User: The target is a family 2 glycosyl transferase from an unclassified Prevotella, possibly just one domain of it.

Target sequence: MLSDTIKLSVIISVHDQAEALEQNLPLFLSSQGEVNYEVIVVDDSSSDETPDVLKRFKIEYPRLYTTFLPHSEFPSPSRRRLALTIGAKAAHSEWIAIVDINRPPVNESWADFLYNNINKQSEVVSVYRNKKNSIQSWDSLEEASPFICKAERRSGHGHQGNLLTYQRGAYDSIVVRKDRIYDALRLFDKEISSSQLCGLSIKIFLTNIFN

Starting binder, a 68-residue minibinder: SEVRQFLESVKDFMKQDIPEEDFLEILRILKQLMARAARHHDDDDDDDVSYDELKRFIEEFVRNFLRQ

Backbone model:
């Protein structure tokens, strides 16, 4: 039996990214897979052509929904999380996928990959870019750390690039239940260091389904 | 209007417990919208949200947060 039920709600937060939307939003809208999904773009107070670009794409792509977060004169550092949470509240699926407009999919069935790797034992699935043409996965940040961390220069004592530290790179995507989005963002945006602090069960993939 | 769409999003937040950080940011945004409505000429948008409507919305939003 074919289902009209939306299985995955893909959330994209944008701010002054009209060009990236022009180039990359169609790639998020045009998955070749079988999963029925929607795309929700949250316009975080853009002042460029972002609203006009979104209006045009809404006419062409029925799976596109748009909403926005109004301007604030003294914006909190947490506005991105709030924008993503607004998108999640608008979602018709229990399952949310957070993606980046600057990291468009290269896998023809990217939405199917995200959805098919959801399971009852993992509340959050994260995807990191792989230099190799292979898929690797782990059930903990500790185990994944050697593969997803990057060396980064830090100003330890005012010296240029004198201290190297290792920290997690940026994820390409997070898939999470709607009711756990806040904890997942705190963990993977590096606000907390361990899934044990927020009680999340996780799965981490190293793969190249986004560019 | 975009303001009315935002208020609908906030109503969805009110259906569940709201973390304090989100409550404060939303409240800041609502107060700024109310201040703009106080200065608004109401000359071209039949879907505008009035100062009084925003004031009542803010009161309910705060009341809802305090009840959780």
């Amino acid at each position: 039996m074919l289902s009209d039920t939306i299985k995955l709600s893909v959330i994209i937060s944008v701010h002054d990214q009209a060009e990236a939307l022009e180039q990359n939003l169609p790639l998020f809208l045009s998955s070749q897979g079988e999963v029925n999904y929607e795309v929700i773009v949250v316009d975080d107070s853009s002042s460029d052509e972002t609203p006009d670009v979104l209006k045009r794409f809404k006419i062409e792509y029925p799976r596109l929904y748009t909403t926005f977060l109004p301007h604030s004169e003294f914006p909190s550092p947490s506005r991105r999380r709030l924008a993503l949470t607004i998108g999640a509240k608008a979602a018709h699926s229990e399952w949310i996928a957070i993606v980046d407009i600057n990291r468009p999919p290269v896998n023809e069935s990217w939405a199917d990959f995200l959805y098919n790797n959801i399971n009852k034992q993992s509340e959050v699935v994260s995807v990191y870019r792989n230099k190799k043409n292979s898929i690797q996965s782990w059930d903990s940040l500790e185990e994944a750390s050697p593969f997803i961390c990057k060396a980064e220069r830090r100003s330890g004592h005012g010296h240029q690039g004198n201290l190297l530290t290792y920290q997690r790179g940026a994820y390409d995507s997070i898939v999470v239940r709607k009711d756990r989005i806040y904890d997942a963002l705190r963990l993977f945006d590096k606000e907390i260091s361990s899934s044990q602090l927020c009680g999340l069960s996780i799965k981490i993939f190293l793969t190249n389904i986004f560019n | 209007s975009e303001v009315r769409q935002f208020l609908e999003s906030v109503k969805d937040f009110m259906k569940q417990d709201i973390p304090e950080e989100d409550f404060l940011e939303i409240l800041r945004i609502l107060k700024q919208l109310m201040a703009r409505a106080a200065r608004h000429h109401d000359d071209d948008d039949d879907d505008d949200v009035s100062y009084d409507e925003l004031k009542r919305f803010i009161e309910e939003f705060v009341r809802n947060f305090l009840r959780q």

What is the site like?

Model: It spans a target strand carrying T67, F68 and L69, the following loop from P70 to S76, and a helix presenting R79, R81, L82, T85, I86 and K89, with Y182 and R186 nearby. The binder meets it with helices 1 and 2 and the loop between them. Every structure here is a prediction, and every verdict on binding is computed from those models, not measured.

User: What does F6Y+F13P+P19Q do to the starting binder, our first template?

Model: This step is predicted to be strongly deleterious, leaving no reliable pose. In the template, binder F6 rests against target F68, P70 and I86, binder F13 against target L82, T85, I86 and K89, and binder P19 against target Y182. Proline at 13 removes an aromatic ring and may disrupt helix 1, but the blame cannot be assigned to one change.

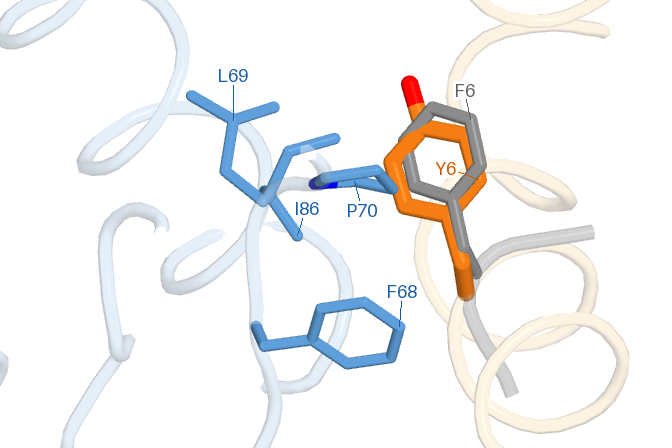
F6Y beside target F68, L69, P70 and I86, with the old side chain gray, the new one orange and target residues blue. Only one of the repeated predictions is pictured each time, with dashes for its possible hydrogen bonds; only those that persist from model to model count as bonds in the text.

User: And Q16Y+E25K+Q32L?

Model: The combination is predicted to be strongly deleterious, with no dependable placement. Binder Q16 normally hydrogen-bonds to target K89, binder E25 forms a salt bridge with target R79, and binder Q32 hydrogen-bonds to the backbone of target E73. Lysine could repel R79 and leucine's side chain cannot hydrogen-bond, though neither effect is isolated.

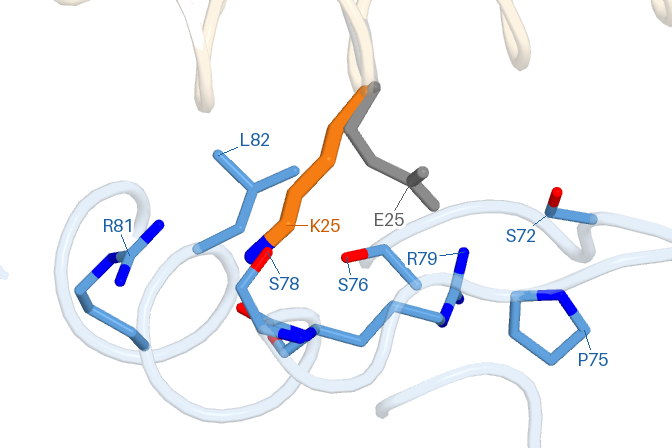
E25K laid onto the earlier pose, near target S76, R79, R81 and L82.

User: What about I29E?

Model: Alone, it is predicted to be strongly deleterious. Binder I29, on helix 2, sits against target L69 and P70, and with glutamate no convincing complex forms. Burying a charge against these nonpolar residues is probably costly.

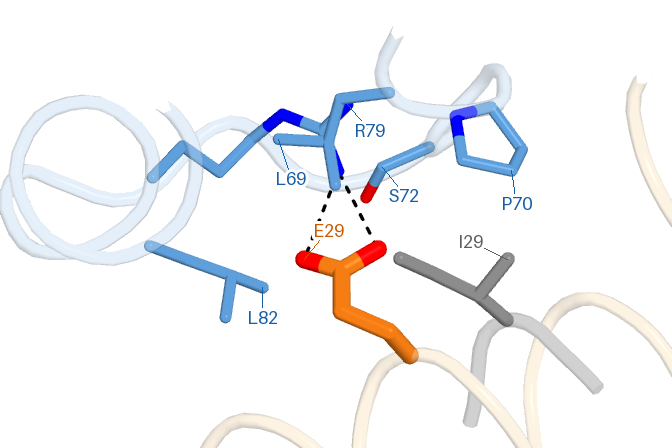
I29E with target L69, P70, S72, R79 and L82.

User: How does F6Y fare by itself?

Model: It is predicted to be neutral, so the template stands. The tyrosine keeps target P70 and I86 but leaves F68. Elsewhere, binder D12 gains a salt bridge to target K89, while binder Q5 and Q16 lose hydrogen bonds. These shifts may roughly cancel.

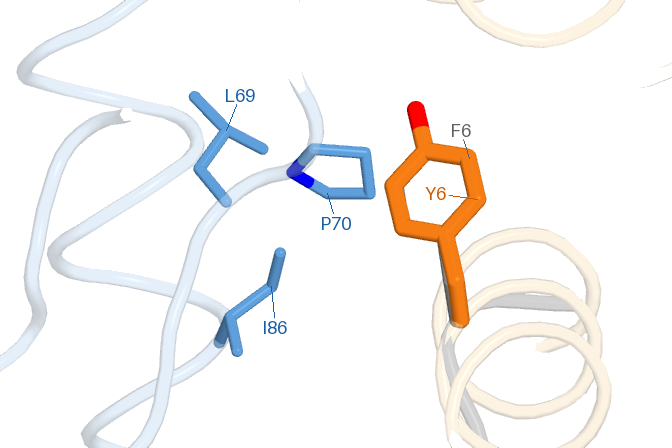
F6Y near target L69, P70 and I86, with the old binder laid onto the new pose.

User: What happens with E2R?

Model: E2R is predicted to be beneficial and joins the template. Both side chains, at the start of helix 1, lie against target F68, and binder Q5 loses its packing with target T67, so the contacts do not explain the gain. Arginine may be better suited to the aromatic ring or to the target's nearby acidic D43.

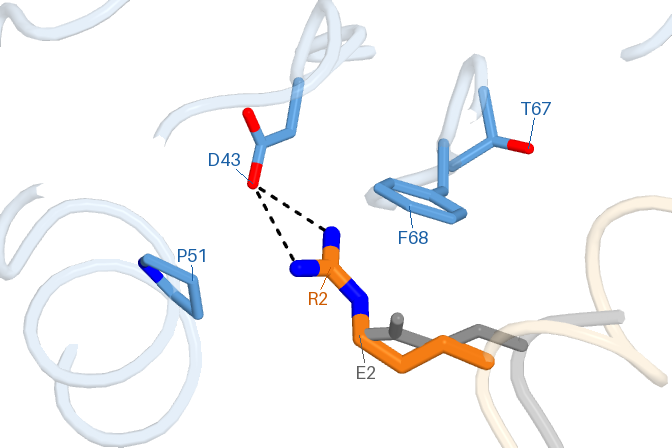
E2R with target D43, P51, T67 and F68.

User: Then R2H+Q5S+S9Q?

Model: These helix 1 changes are predicted to be strongly deleterious. Binder H2 still meets target F68, S5 settles against F68 where Q5 only grazes the strand, and Q9 presses on target I86, which S9 merely brushes. Nothing in those contacts accounts for so large a drop, although the recently added arginine is gone.

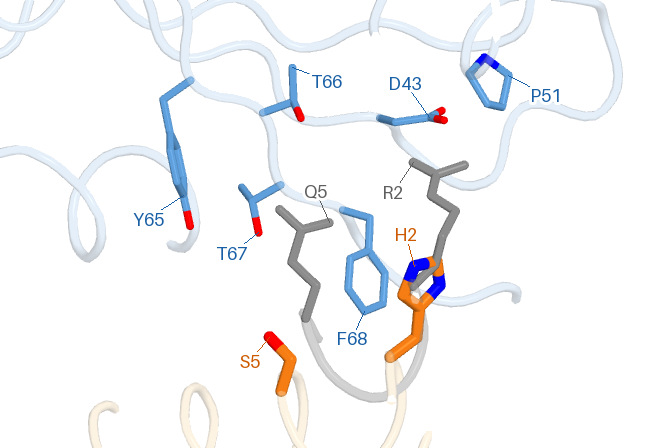
R2H and Q5S near target D43, P51 and Y65 through F68.

User: What does F6Y do now that the template has R2?

Model: Here it is predicted to be deleterious. Binder F6 leans on target P70, whereas tyrosine finds no lasting contact. Since the same change is neutral earlier, tolerance for the hydroxyl seems to depend on how helix 1 sits.

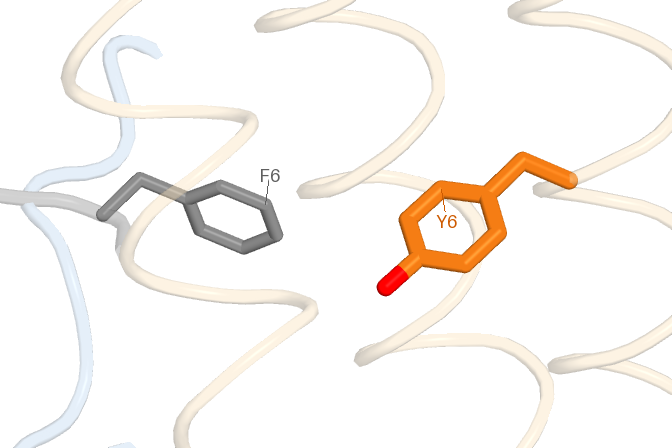
F6Y with the old binder laid onto the new pose, and no target residue close enough to draw.

User: And D22K?

Model: The reversal is predicted to be strongly deleterious, and the pose becomes uncertain. Binder D22, early in helix 2, touches target L82 and hydrogen-bonds to target Y182. Lysine would probably disturb that bond and bring positive charge close to target R81.

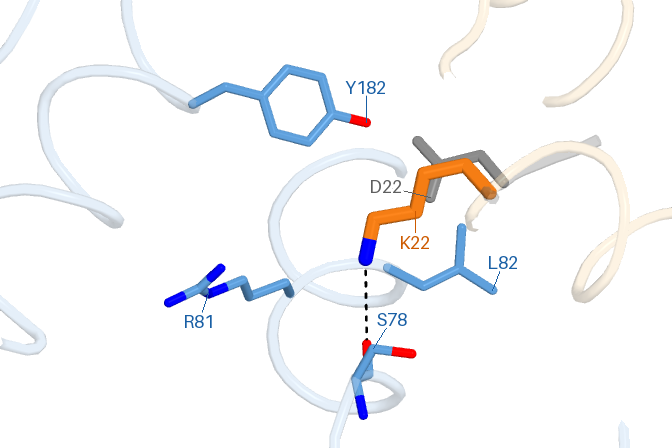
D22K with target S78, R81, L82 and Y182.

User: What about I29Y?

Model: Tyrosine is predicted to be strongly deleterious, giving no trustworthy complex. Like glutamate, it replaces the isoleucine that fits against target L69 and P70. The spot may be too tight for a ring as well as unsuited to polar groups.

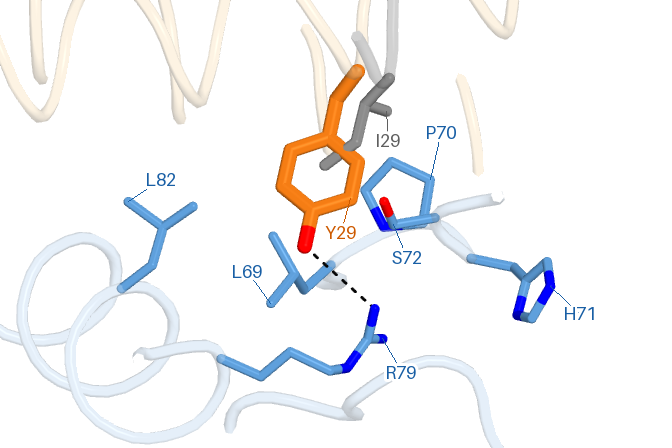
I29Y with target L69 through S72, R79 and L82.

User: How about F6W+F13Q+Q32L?

Model: Together they are predicted to be strongly deleterious, without a credible pose. The changes affect the contact of binder F6 with target P70, the hold of binder F13 on the target helix around I86, and the bond from binder Q32 to the target E73 backbone. Losing nonpolar bulk at 13 is a plausible cause, but so is losing that bond.

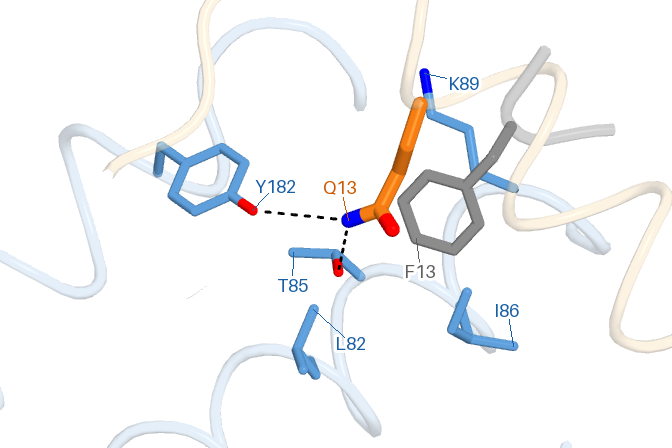
F13Q with target L82, T85, I86, K89 and Y182.

User: And F6W alone?

Model: F6W is predicted to be neutral and is not kept. Tryptophan reaches target L69 and I86 as well as P70, and binder P19 picks up target R186, yet the extra contact brings no advantage. This points to F13Q, Q32L or the combination as the trouble in the previous step.

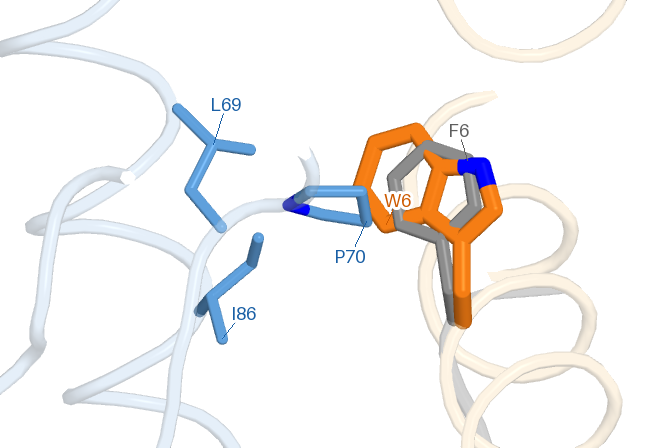
F6W near target L69, P70 and I86, with the old binder laid onto the new pose.

User: What does Q32E do?

Model: This change is predicted to be beneficial, so the template now carries E2R+Q32E. Glutamate keeps glutamine's contacts with target S72 and E73, including the bond to the E73 backbone, and binder L33 gains contact with target P70. A carboxylate may accept that hydrogen bond well enough to outweigh the like charge of E73 nearby.

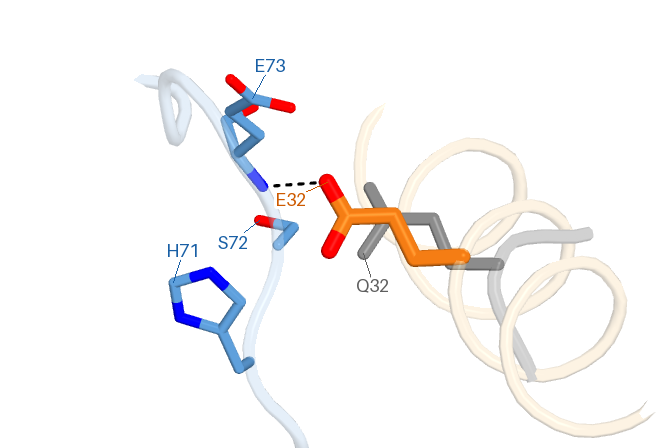
Q32E with target H71, S72 and E73.

User: What about V3I?

Model: The effect is predicted to be neutral, and valine stays. Binder V3, on helix 1, has no consistent target contact, and isoleucine only skims target F68 and P70, apparently too lightly to matter.

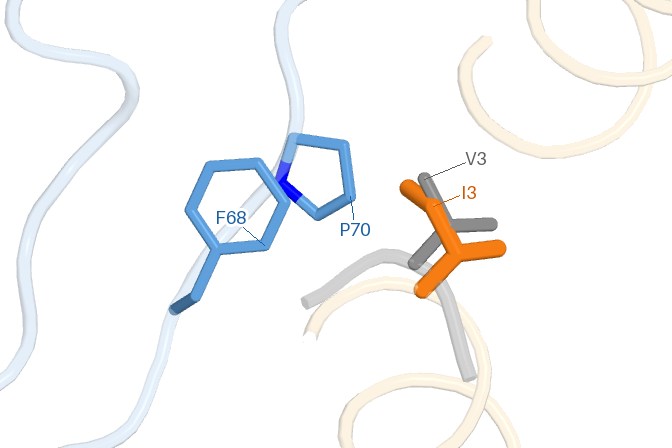
V3I with target F68 and P70.

User: And D12I?

Model: D12I is predicted to be deleterious. Isoleucine lies against target K89, which aspartate only brushes, but binder F6, D22 and L33 lose their contacts with target L69, L82 and P70, respectively. The local gain seems to cost fit elsewhere, and it also removes an acid near the lysine.

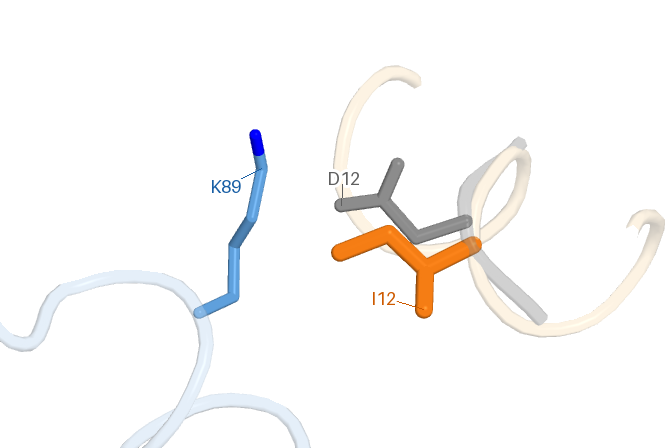
D12I beside target K89, with the old binder laid onto the new pose.

User: How does I29W fare?

Model: It is predicted to be strongly deleterious, with no well-defined pose. Tryptophan is largely nonpolar but much bigger than the isoleucine nestled against target L69 and P70. Taken with glutamate and tyrosine, it suggests that this position needs a compact nonpolar shape.

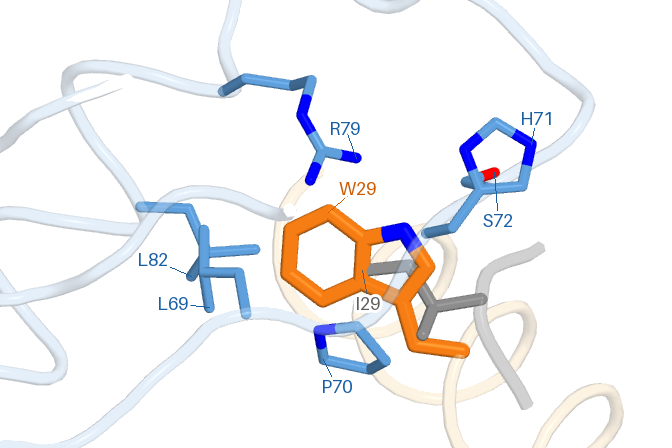
I29W with target L69 through S72, R79 and L82.

User: What about V3I+D12I+P19E?

Model: This set is predicted to be beneficial, and all three changes enter the template. In the binder's loop, E19 keeps proline's contact with target Y182 and adds salt bridges to target R81 and R186. Binder I3 now rests on target P70, while I12 only grazes target K89 and A90. Binder Q5 and S9 gain hydrogen bonds to target T67, though some helix 1 contacts with target Y65, L82 and I86 go. As V3I alone is neutral and D12I deleterious, the salt bridges are a tempting explanation, but P19E is never tested separately.

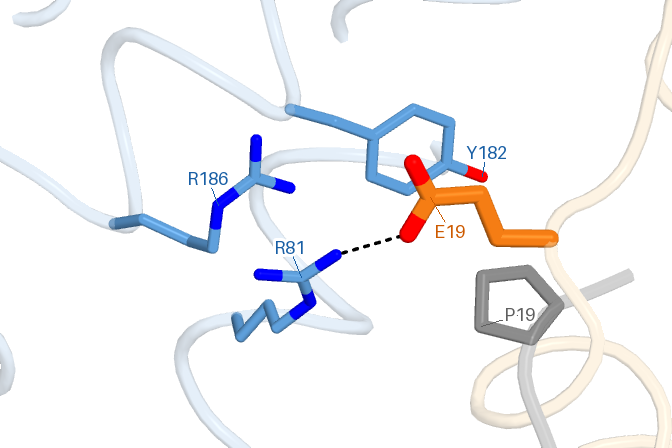
P19E with target R81, Y182 and R186.

User: Which design is best overall?

Model: The one carrying E2R+V3I+D12I+P19E+Q32E. It is predicted to bind far better than the start, with a confidently modelled interface.

Final binder: SRIRQFLESVKIFMKQDIEEEDFLEILRILKELMARAARHHDDDDDDDVSYDELKRFIEEFVRNFLRQ

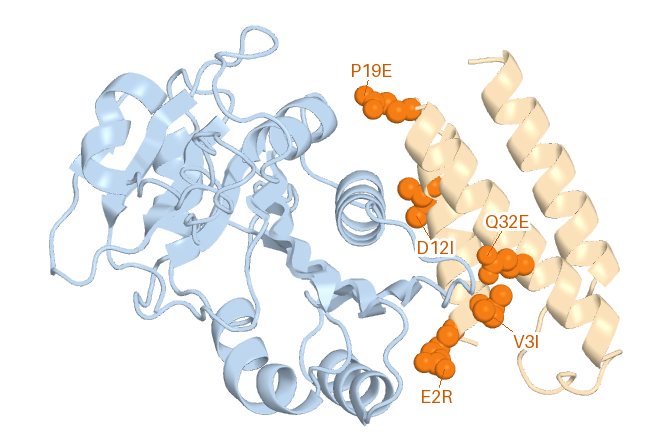
The final complex, with the target pale blue, the binder pale orange and side chains that differ from the start as orange spheres.

User: So what does this target want from a binder?

Model: The predictions favor a nonpolar center with polar edges. In the center, they favor isoleucine at binder 29 against target P70, and phenylalanine at 6 against target F68, L69 and P70, where tryptophan is tolerated and tyrosine is unreliable. Binder F13 covers target T85, I86 and K89, and looks worth keeping, though it is only replaced in combinations.

At the edges, they favor arginine at binder 2 by target F68, and glutamate at 32 for the target loop around S72 and E73. Acids at binder 19, 22 and 25 suit the target's arginine-rich stretch and Y182, with the clearest evidence at 22.

The models argue against glutamate or large rings at 29, lysine facing those arginines, and assuming that added contact means a better design.